# Problems in Binder Design: A Nanobody Against a CarboxypepD_reg-like Domain-Containing Protein

The target is a bacterial CarboxypepD_reg-like domain-containing protein, and the binder is a nanobody. Residues are numbered sequentially along each chain.

Target sequence: MRFKITFFISFFFCIFSAFGQRTLSGKTIDQFLESAIGITIFDKDTTKIGQSDLNGYFQIELPKETDTLIFAGVGYEWATIAVPKECKNLELVLFMASTYDFMSPKKVDRLRKKEFEKLSELHTQAFQKGIFKTEKPCAIRKFEPDFPELDKIRRQHKLTKKEIKTKFKELKIGDIIKVPTQTWSAYTNGTDFGCLITGMVIGKNKKKRGYNLIIKVTDNLCEKDKAIYNGNPVKIGDSITHNMKYFKIITE

Starting nanobody, the first incumbent: QVQLVETGGGLVQAGGSLRLSCAASGSISSIYAYGWFRQAPGKEREFVATIAATIDYTYYADSVKGRFTISRDNGKNMVYLQMHSLKPEDTAIYYCAADRRRRLITGPGNYYWGQGTQVTVSS

A model of the two together, with the target as the first chain:
């Protein structure tokens, strides 16, 4: 009994040691080359495995097979980092989270991508200033948009110029149509596949920037009448002006 | 679209406890963070606590550390704020917030918001 317990304890300890840890050290800074404070490090299974100190330094132990880490902190965009097994000194530039309030989702991600594309230069600057010790990053990063499916969704629902002109001519006063909600929140979710407004065409006009339908709302397929259209709540009986270039019209 | 509904507010004596709930519905699979804010009469809405939806990360305002605990139940789409050792200065309308971006909710921003629930702490 004692011998079996001792053997089991020793065997468990040896197995745990043999499957091993590797040490990863490094430093986190922001895009202004200042230390990134309060950065917590997670493995791919969302378990906390370490954190940076007040000067942005960290040292963590992780399983040898670990190849992906998440760096997260208050005021920062989360970073998903592919870490090659040969990387022993991980030096990262982390972006402070911008609000981008009242900008379109497309513009937000365009601006964020532009900043992301500066990573190589920022790393080089940190090295030249002695903030980083290694000139080339050993981590692999890719840009992660805040609104990853938005352009695909809009393209799937968008009419071509030819389709717009044809459909505008075909639509008559009194026709019942469905339109998706326009982007009513620049960054919270302006495009919702399942959120449709149903209405009757009560007017049509062609203006400088396109073909417009004036629609009296007859039903709201959005969750419990919570639709926002051009920044305003929409109720049954309201009239809205729909520019055909932004969203596909869905007829029954 | 995301909808948030707070419940569990009420009147409680100083030193007491209260548990707030936030029920999330709609397109919630895309939410990365939840938070609690509060607003006392005549004051700005202030941060209380935040929780990530997908990683084990919580963060608290200094004024509530050690007294309040944020938690979540992803199976029920619920976020909770457990409040202990309540003080009269905790009196406020408490709001649940949600964000689709890969970050925590700690500052001002255009989030999904609930309607709020009143918490009143009597001396």
């Amino acid at each position: 009994m004692r011998f079996k317990i001792t053997f089991f304890i020793s065997f468990f300890f040896c197995i745990f040691s043999a499957f091993g840890q590797r040490t990863l050290s490094g430093k986190t800074i922001d895009q202004f080359l200042e230390s990134a404070i309060g950065i917590t490090i997670f493995d791919k299974d969302t378990t906390k495995i370490g954190q940076s100190d007040l000067n942005g330094y960290f040292q963590i132990e992780l399983p040898k097979e670990t190849d992906t880490l998440i760096f997260a902190g208050v005021g920062y965009e989360w970073a998903t980092i592919a870490v090659p097994k040969e990387c022993k000194n991980l030096e990262l530039v982390l972006f402070m989270a911008s609000t981008y309030d009242f900008m379109s989702p497309k513009k937000v991600d365009r601006l964020r991508k532009k900043e992301f594309e500066k990573l190589s230069e920022l790393h080089t600057q940190a090295f030249q200033k002695g903030i980083f010790k290694t000139e080339k990053p050993c981590a692999i990063r890719k840009f992660e948009p805040d609104f990853p499916e938005l352009d695909k969704i809009r393209r799937q629902h968008k009419l071509t110029k030819k389709e717009i002109k044809t459909k505008f001519k075909e639509l008559k006063i009194g026709d019942i149509i469905k339109v998706p909600t326009q982007t009513w929140s620049a960054y919270t979710n302006g495009t919702d596949f399942g959120c449709l407004i149903t209405g009757m065409v009560i007017g049509k006009n062609k203006k400088k920037r396109g073909y417009n339908l004036i629609i009296k709302v007859t039903d709201n397929l959005c969750e419990k009448d919570k639709a926002i259209y051009n920044g305003n709540p929409v109720k049954i009986g309201d009239s809205i002006t729909h520019n055909m270039k932004y969203f596909k019209i869905i007829t029954e | 679209q995301v909808q948030l509904v707070e419940t569990g507010g009420g009147l409680v004596q100083a030193g007491g406890s209260l548990r707030l709930s936030c029920a999330a519905s709609g397109s919630i699979s895309s939410i990365y963070a939840y938070g609690w804010f509060r607003q006392a009469p005549g004051k700005e809405r202030e941060f209380v606590a935040t929780i990530a939806a997908t990683i084990d990360y919580t963060y608290y305002a200094d004024s509530v550390k050690g007294r309040f605990t944020i938690s979540r139940d992803n199976g029920k789409n619920m976020v909770y704020l457990q409040m202990h050792s309540l003080k009269p200065e905790d009196t406020a309308i408490y709001y649940c917030a949600a964000d689709r971006r890969r970050r925590l909710i700690t500052g001002p921003g255009n989030y999904y918001w609930g309607q709020g629930t009143q918490v009143t702490v009597s001396s």

Every structure and every effect on binding given here was computed with a structure prediction model, and none was measured in a laboratory.

## Trial 1: p.Asp56Glu/p.Arg101Tyr

**Problem.** Asp56 lies in CDR2 of the binder and Arg101 in CDR3. Is the predicted binding to the target lower or higher after p.Asp56Glu/p.Arg101Tyr?

**Solution.** Much lower, according to the prediction. In the incumbent, Asp56 only grazes target residues Phe42 and Thr46, while Arg101 rests against Asp146 and Tyr187. The double variant gets no reliable placement on the target, so it has no new contacts to read. Losing a positive charge beside Asp146 may matter, but the pair does not show which replacement is responsible.

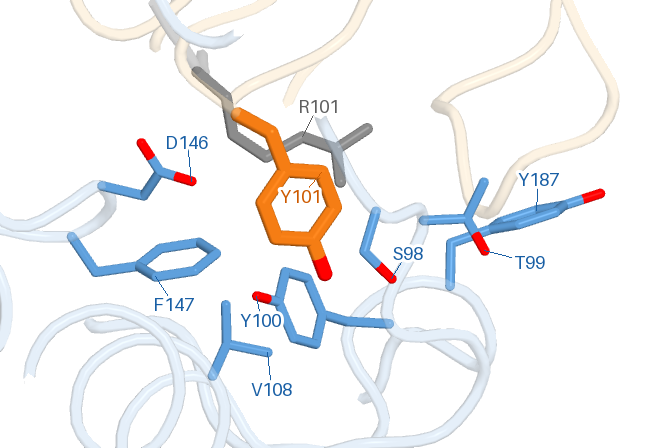
Binder replacement p.Arg101Tyr near target residues Asp146, Phe147 and Tyr187, with the old side chain in gray, the new one in orange and the target in blue. Dashes in these pictures mark polar contacts in a single prediction; the text counts only contacts that most of the models share.

## Trial 2: p.Arg101Tyr

**Problem.** The incumbent is still the starting design. How would p.Arg101Tyr, alone in CDR3, change the binder's predicted engagement with the target?

**Solution.** It weakens predicted engagement severely. Arg101 again gives up its place against the target's Asp146 and Tyr187, and the model finds no dependable pose for the variant. This single replacement is therefore enough to cause a large predicted loss. A likely reason is that tyrosine cannot offer Asp146 a positive charge.

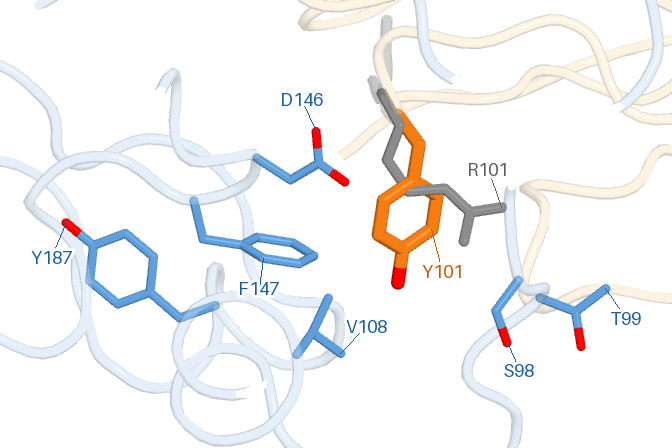
Binder replacement p.Arg101Tyr near target residues Asp146, Phe147 and Tyr187.

## Trial 3: p.Tyr57Phe/p.Leu104Glu

**Problem.** Tyr57 is in CDR2 and Leu104 in CDR3. Compared with the incumbent, does the p.Tyr57Phe/p.Leu104Glu version have improved predicted binding?

**Solution.** No, predicted binding declines sharply. Tyr57 starts out packed among the target's Thr40, Phe42, Ala72, Gly73 and Val74, and Leu104 lies loosely by Val74 and Trp78. The variant's position on the target cannot be trusted. Glu104 would bring a negative charge towards the nonpolar Val74 and Trp78, a plausible mismatch, but this trial cannot separate the two replacements.

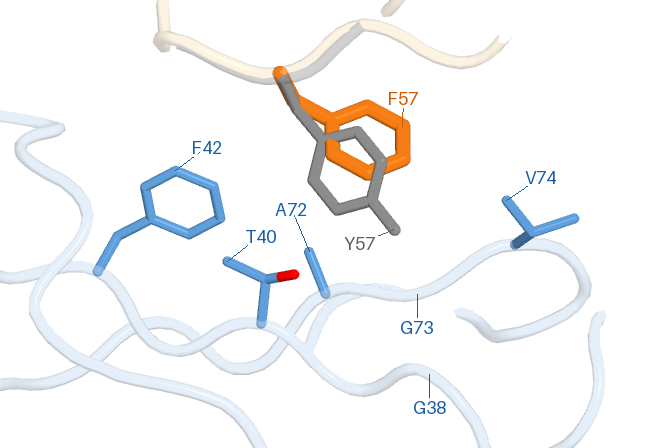
Binder replacement p.Tyr57Phe, with the variant laid onto the earlier design's pose, near target residues Phe42, Ala72 and Val74.

## Trial 4: p.Arg103Phe/p.Asn110Lys

**Problem.** Both residues belong to CDR3. Is predicted binding lower or higher after p.Arg103Phe/p.Asn110Lys?

**Solution.** Far lower, by the model's estimate. In the incumbent, Arg103 forms salt bridges with the target's Glu77 and Asp146, packs against Ala97 and hydrogen-bonds to the backbone of Ser98, despite having the like-charged Arg112 nearby. Asn110 packs on Tyr187. The variant has no settled pose. Phenylalanine cannot form the salt bridges, which probably hurts, though Lys110 may contribute as well.

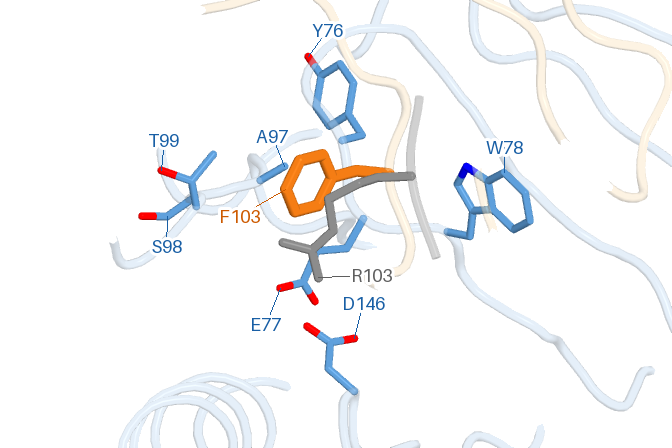
Binder replacement p.Arg103Phe near target residues Glu77, Ala97, Ser98 and Asp146.

## Trial 5: p.Ile55Leu/p.Thr106Leu

**Problem.** Ile55 sits in CDR2 and Thr106 in CDR3. How would p.Ile55Leu/p.Thr106Leu change predicted engagement with the target?

**Solution.** It strengthens predicted engagement, and the double variant becomes the incumbent. Leu55 keeps the contacts of Ile55 with the target's Phe42, Thr46 and Trp78 and adds Ile70. Leu106 stays packed on Val74, as Thr106 was. Elsewhere, Leu104 now packs on Trp78, while Tyr112 loses its packing on Thr188. Added nonpolar contact is a reasonable explanation, but the two replacements share the credit.

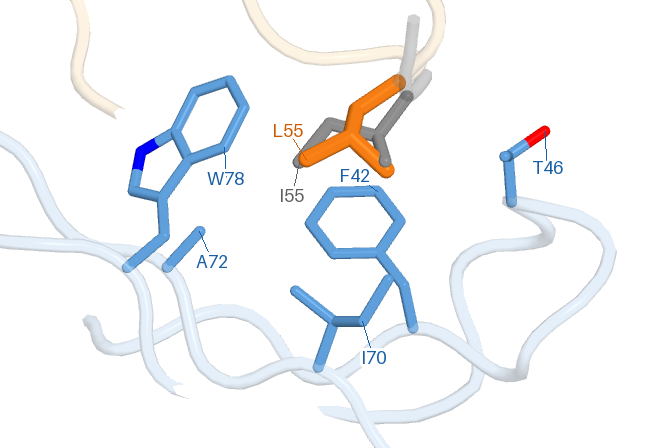
Binder replacement p.Ile55Leu near target residues Phe42, Thr46, Ile70 and Trp78.

## Trial 6: p.Arg100Phe/p.Tyr112Arg

**Problem.** Both positions are in CDR3. Does the p.Arg100Phe/p.Tyr112Arg version improve predicted binding over the incumbent?

**Solution.** No, predicted binding declines. Arg100 had packed on the target's Asn189, hydrogen-bonded to Thr191 and formed a salt bridge with Asp192; Phe100 only packs on Thr191. Position 112 makes slight contact both before and after. The lost charge pairing with Asp192 probably contributes, although the replacements were not tested apart.

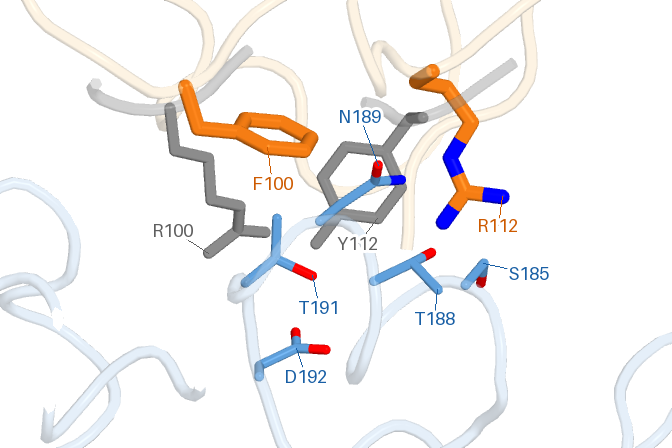
Binder replacements p.Arg100Phe and p.Tyr112Arg near target residues Thr188, Asn189, Thr191 and Asp192.

## Trial 7: p.Leu55Thr

**Problem.** The incumbent still carries Leu55 in CDR2 and Leu106 in CDR3. Is predicted binding lower or higher after p.Leu55Thr?

**Solution.** Much lower in the prediction. Leu55 packs on the target's Phe42, Thr46, Ile70 and Trp78, and with threonine in its place the model loses confidence in how the binder sits. The smaller, more polar side chain is probably a poor substitute in this largely nonpolar setting.

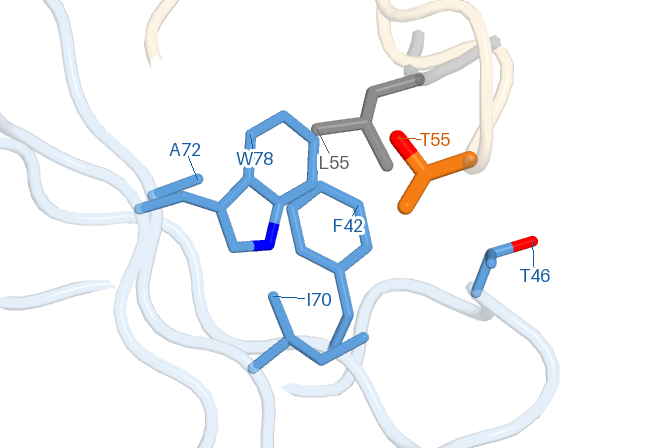
Binder replacement p.Leu55Thr near target residues Phe42, Thr46, Ile70 and Trp78.

## Trial 8: p.Tyr32Val/p.Thr54Val

**Problem.** Tyr32 is in CDR1 and Thr54 in CDR2. How would p.Tyr32Val/p.Thr54Val change predicted engagement with the target?

**Solution.** It weakens predicted engagement greatly. Val32 still packs on the target's Trp78, as Tyr32 did. At position 54, the binder's backbone hydrogen bond to Thr46 disappears, leaving only slight contact with Thr46 and Trp78. The whole pose also shifts, so the loss cannot be pinned on either side chain.

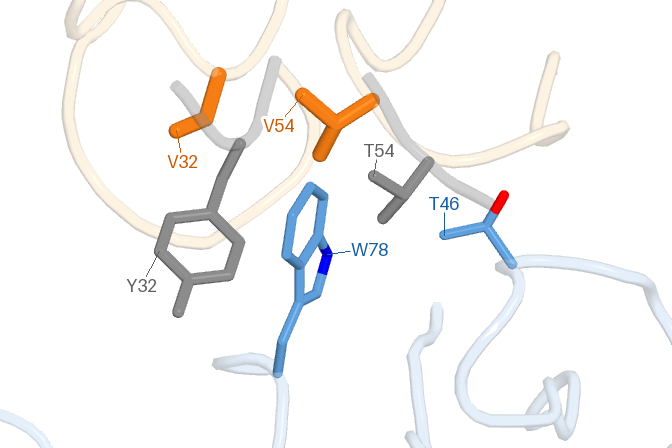
Binder replacements p.Tyr32Val and p.Thr54Val near target residues Thr46 and Trp78.

## Trial 9: p.Asp56Leu/p.Tyr57Thr

**Problem.** These neighbors are both in CDR2. Does the p.Asp56Leu/p.Tyr57Thr version have better predicted binding than the incumbent?

**Solution.** No, predicted binding falls steeply. Asp56 has little contact to lose, but Tyr57 packs on the target's Thr40, Phe42, Ala72 and Gly73, and its side chain hydrogen-bonds to the backbone of Val74. No credible pose emerges for the variant. Threonine's smaller size may leave this surface poorly covered, but Leu56 remains a possible cause too.

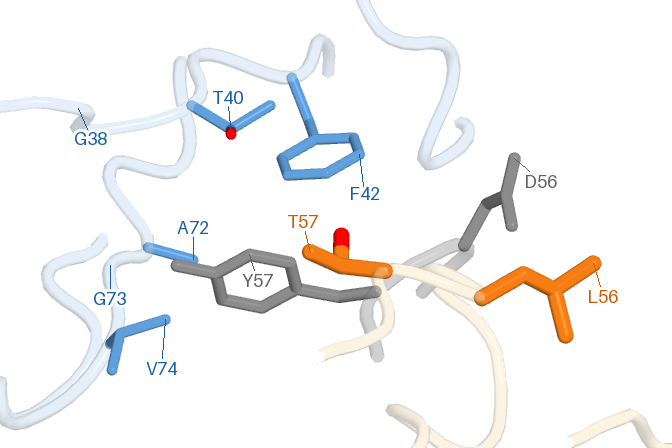
Binder replacements p.Asp56Leu and p.Tyr57Thr near target residues Thr40, Phe42, Ala72 and Val74.

## Trial 10: p.Asp99Gln

**Problem.** Asp99 is in CDR3. Is predicted binding lower or higher after p.Asp99Gln?

**Solution.** Far lower, the model suggests. Yet Asp99 makes only a glancing contact with the target's Asn189, and the variant gives no trustworthy pose to compare. The contacts do not explain so large an effect. The replacement removes a negative charge, but how that matters is unclear.

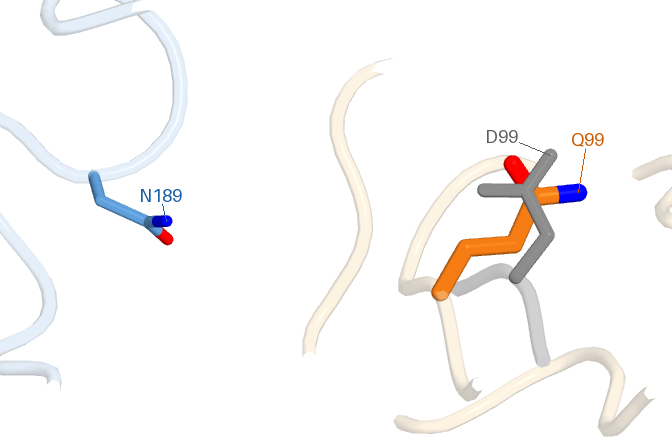
Binder replacement p.Asp99Gln near target residue Asn189.

## Trial 11: p.Tyr57Val/p.Arg103Trp

**Problem.** Tyr57 is in CDR2 and Arg103 in CDR3. How would p.Tyr57Val/p.Arg103Trp change predicted engagement?

**Solution.** It weakens predicted engagement by a large margin. Tyr57 contributes the packing and hydrogen bond described in Trial 9. Arg103 contributes salt bridges with the target's Glu77 and Asp146 and packing on Ala97. The model cannot place the variant with confidence. Tryptophan is large but uncharged, so losing the salt bridges is a likely factor, with Val57 not excluded.

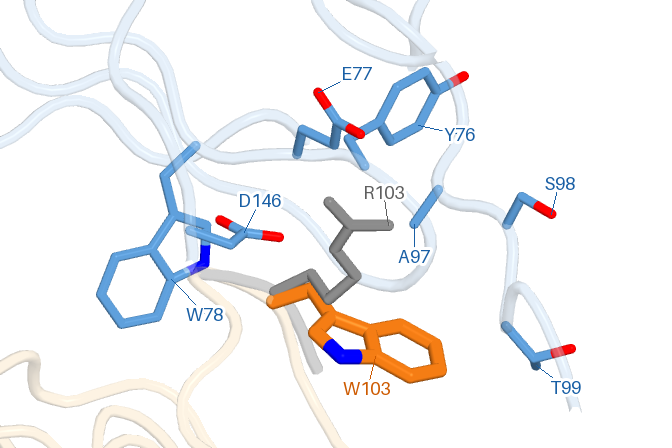
Binder replacement p.Arg103Trp near target residues Glu77, Ala97 and Asp146.

## Trial 12: p.Tyr57Phe

**Problem.** The Trial 5 design is still the incumbent. Does p.Tyr57Phe, alone in CDR2, improve predicted binding?

**Solution.** Yes, predicted binding improves, and the variant becomes the incumbent. Phe57 gives up the side-chain hydrogen bond to the backbone of the target's Val74 and the packing on Thr40. It keeps Phe42, Ala72 and Gly73, and now packs on Val74 and Trp78. The nonpolar contact gained with Trp78 may outweigh the lost hydrogen bond.

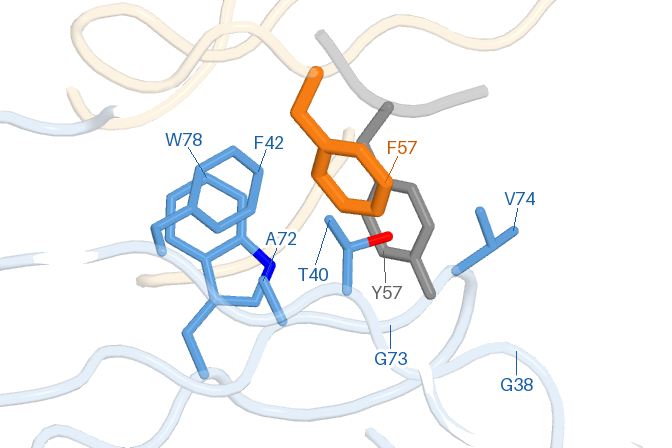
Binder replacement p.Tyr57Phe near target residues Phe42, Ala72, Val74 and Trp78.

## Trial 13: p.Phe57Leu/p.Tyr112Phe

**Problem.** Phe57 is in CDR2 and Tyr112 in CDR3. Is predicted binding lower or higher after p.Phe57Leu/p.Tyr112Phe?

**Solution.** Higher, by prediction, and this version takes over as the incumbent. Leu57 touches less of the target than Phe57 did, keeping only Ala72 and Trp78. Phe112 trades Asn189 for Ser185 and Thr188. Elsewhere, Arg102 gains a side-chain hydrogen bond to the backbone of Glu144, Arg103 packs on Glu77, and Leu104 packs on Val74. These CDR3 gains may offset the thinner contact at 57, but neither replacement can claim the result alone.

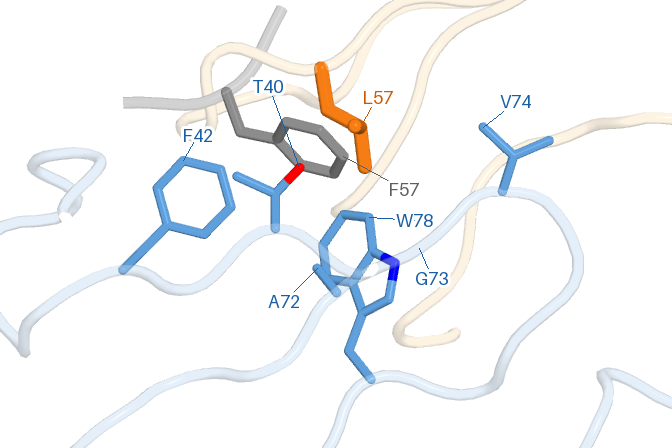
Binder replacement p.Phe57Leu near target residues Phe42, Ala72, Val74 and Trp78.

## Trial 14: p.Tyr32Val

**Problem.** How would p.Tyr32Val, alone in CDR1, change predicted engagement with the target?

**Solution.** It leaves predicted engagement essentially unchanged, and the incumbent stays. Both side chains pack on the target's Trp78. Arg102 gains a hydrogen bond to Thr80 but loses the one to the backbone of Glu144, and Asn110 gains packing on Thr188. Preserved nonpolar contact with Trp78 probably explains the tolerance. The result also casts suspicion on Thr54Val in Trial 8, though the incumbent was different then.

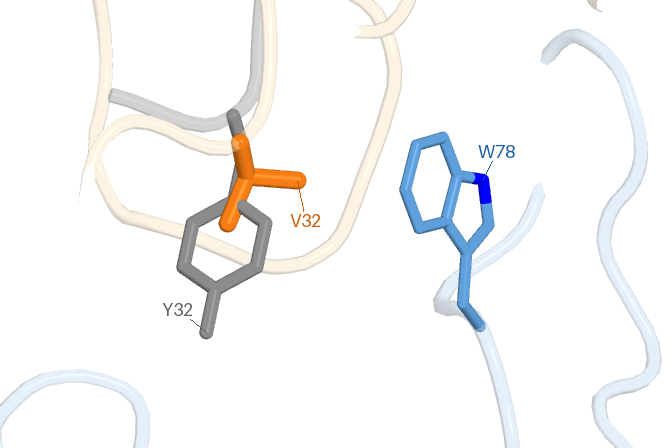
Binder replacement p.Tyr32Val near target residue Trp78.

## Trial 15: p.Leu104Pro/p.Leu106Phe

**Problem.** Both leucines are in CDR3. Does the p.Leu104Pro/p.Leu106Phe version improve predicted binding over the incumbent?

**Solution.** No, predicted binding declines heavily. Pro104 still packs on the target's Val74 and Trp78, but Phe106 merely skims Val74, where Leu106 had packed. Leu57 loses Trp78, and Arg102 loses its hydrogen bond to the backbone of Glu144. The bulkier Phe106 may fit less well, but the replacements arrive together and the blame stays shared.

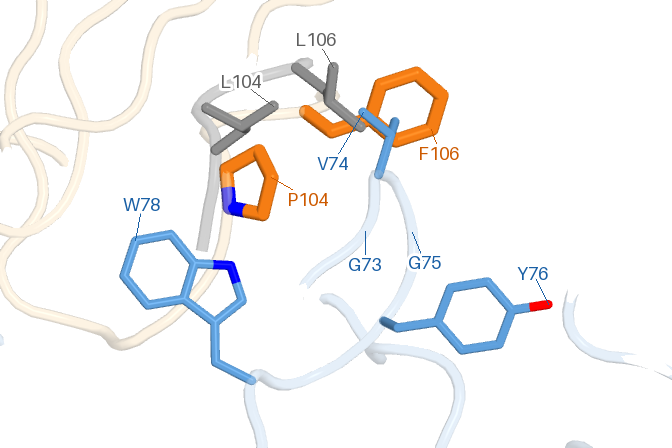
Binder replacements p.Leu104Pro and p.Leu106Phe near target residues Val74 and Trp78.

## The Best Design

The overall best is the Trial 13 design, which carries p.Ile55Leu, p.Tyr57Leu, p.Thr106Leu and p.Tyr112Phe relative to the start. Its predicted binding is far better than the starting design's.

Final nanobody: QVQLVETGGGLVQAGGSLRLSCAASGSISSIYAYGWFRQAPGKEREFVATIAATLDLTYYADSVKGRFTISRDNGKNMVYLQMHSLKPEDTAIYYCAADRRRRLILGPGNYFWGQGTQVTVSS

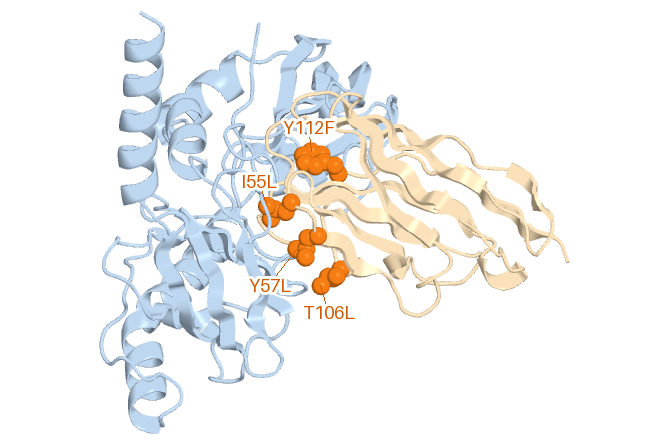
The whole final complex, with the target in pale blue, the binder in pale orange and the side chains that differ from the start as orange spheres.

## What This Target Wants from a Binder

The predictions favor a nonpolar CDR2 against the target's Phe42, Ile70, Ala72 and Trp78. Position 55 suits leucine, and threonine there is predicted to be very costly. Position 57 accepts phenylalanine, and leucine when paired with Phe112; the threonine and valine variants fared badly, but only alongside other replacements. Position 32 needs only nonpolar contact with Trp78, from tyrosine or valine.

In CDR3, the predictions favor keeping arginine at 101, near Asp146, and at 103, facing Glu77 and Asp146. The evidence is firmest at 101, where tyrosine fails alone; both aromatic replacements at 103 came with partners. Arg100 also seems worth keeping, with the same reservation. Arg102, never replaced, pairs with Glu144 in the final model.

Leucines at 104 and 106 suit Val74 and Trp78, and phenylalanine at 112 belongs to the best design, though none of these was tested alone. The predictions advise against replacing Asp99 with glutamine, for reasons the contacts leave open, and urge caution with valine at 54.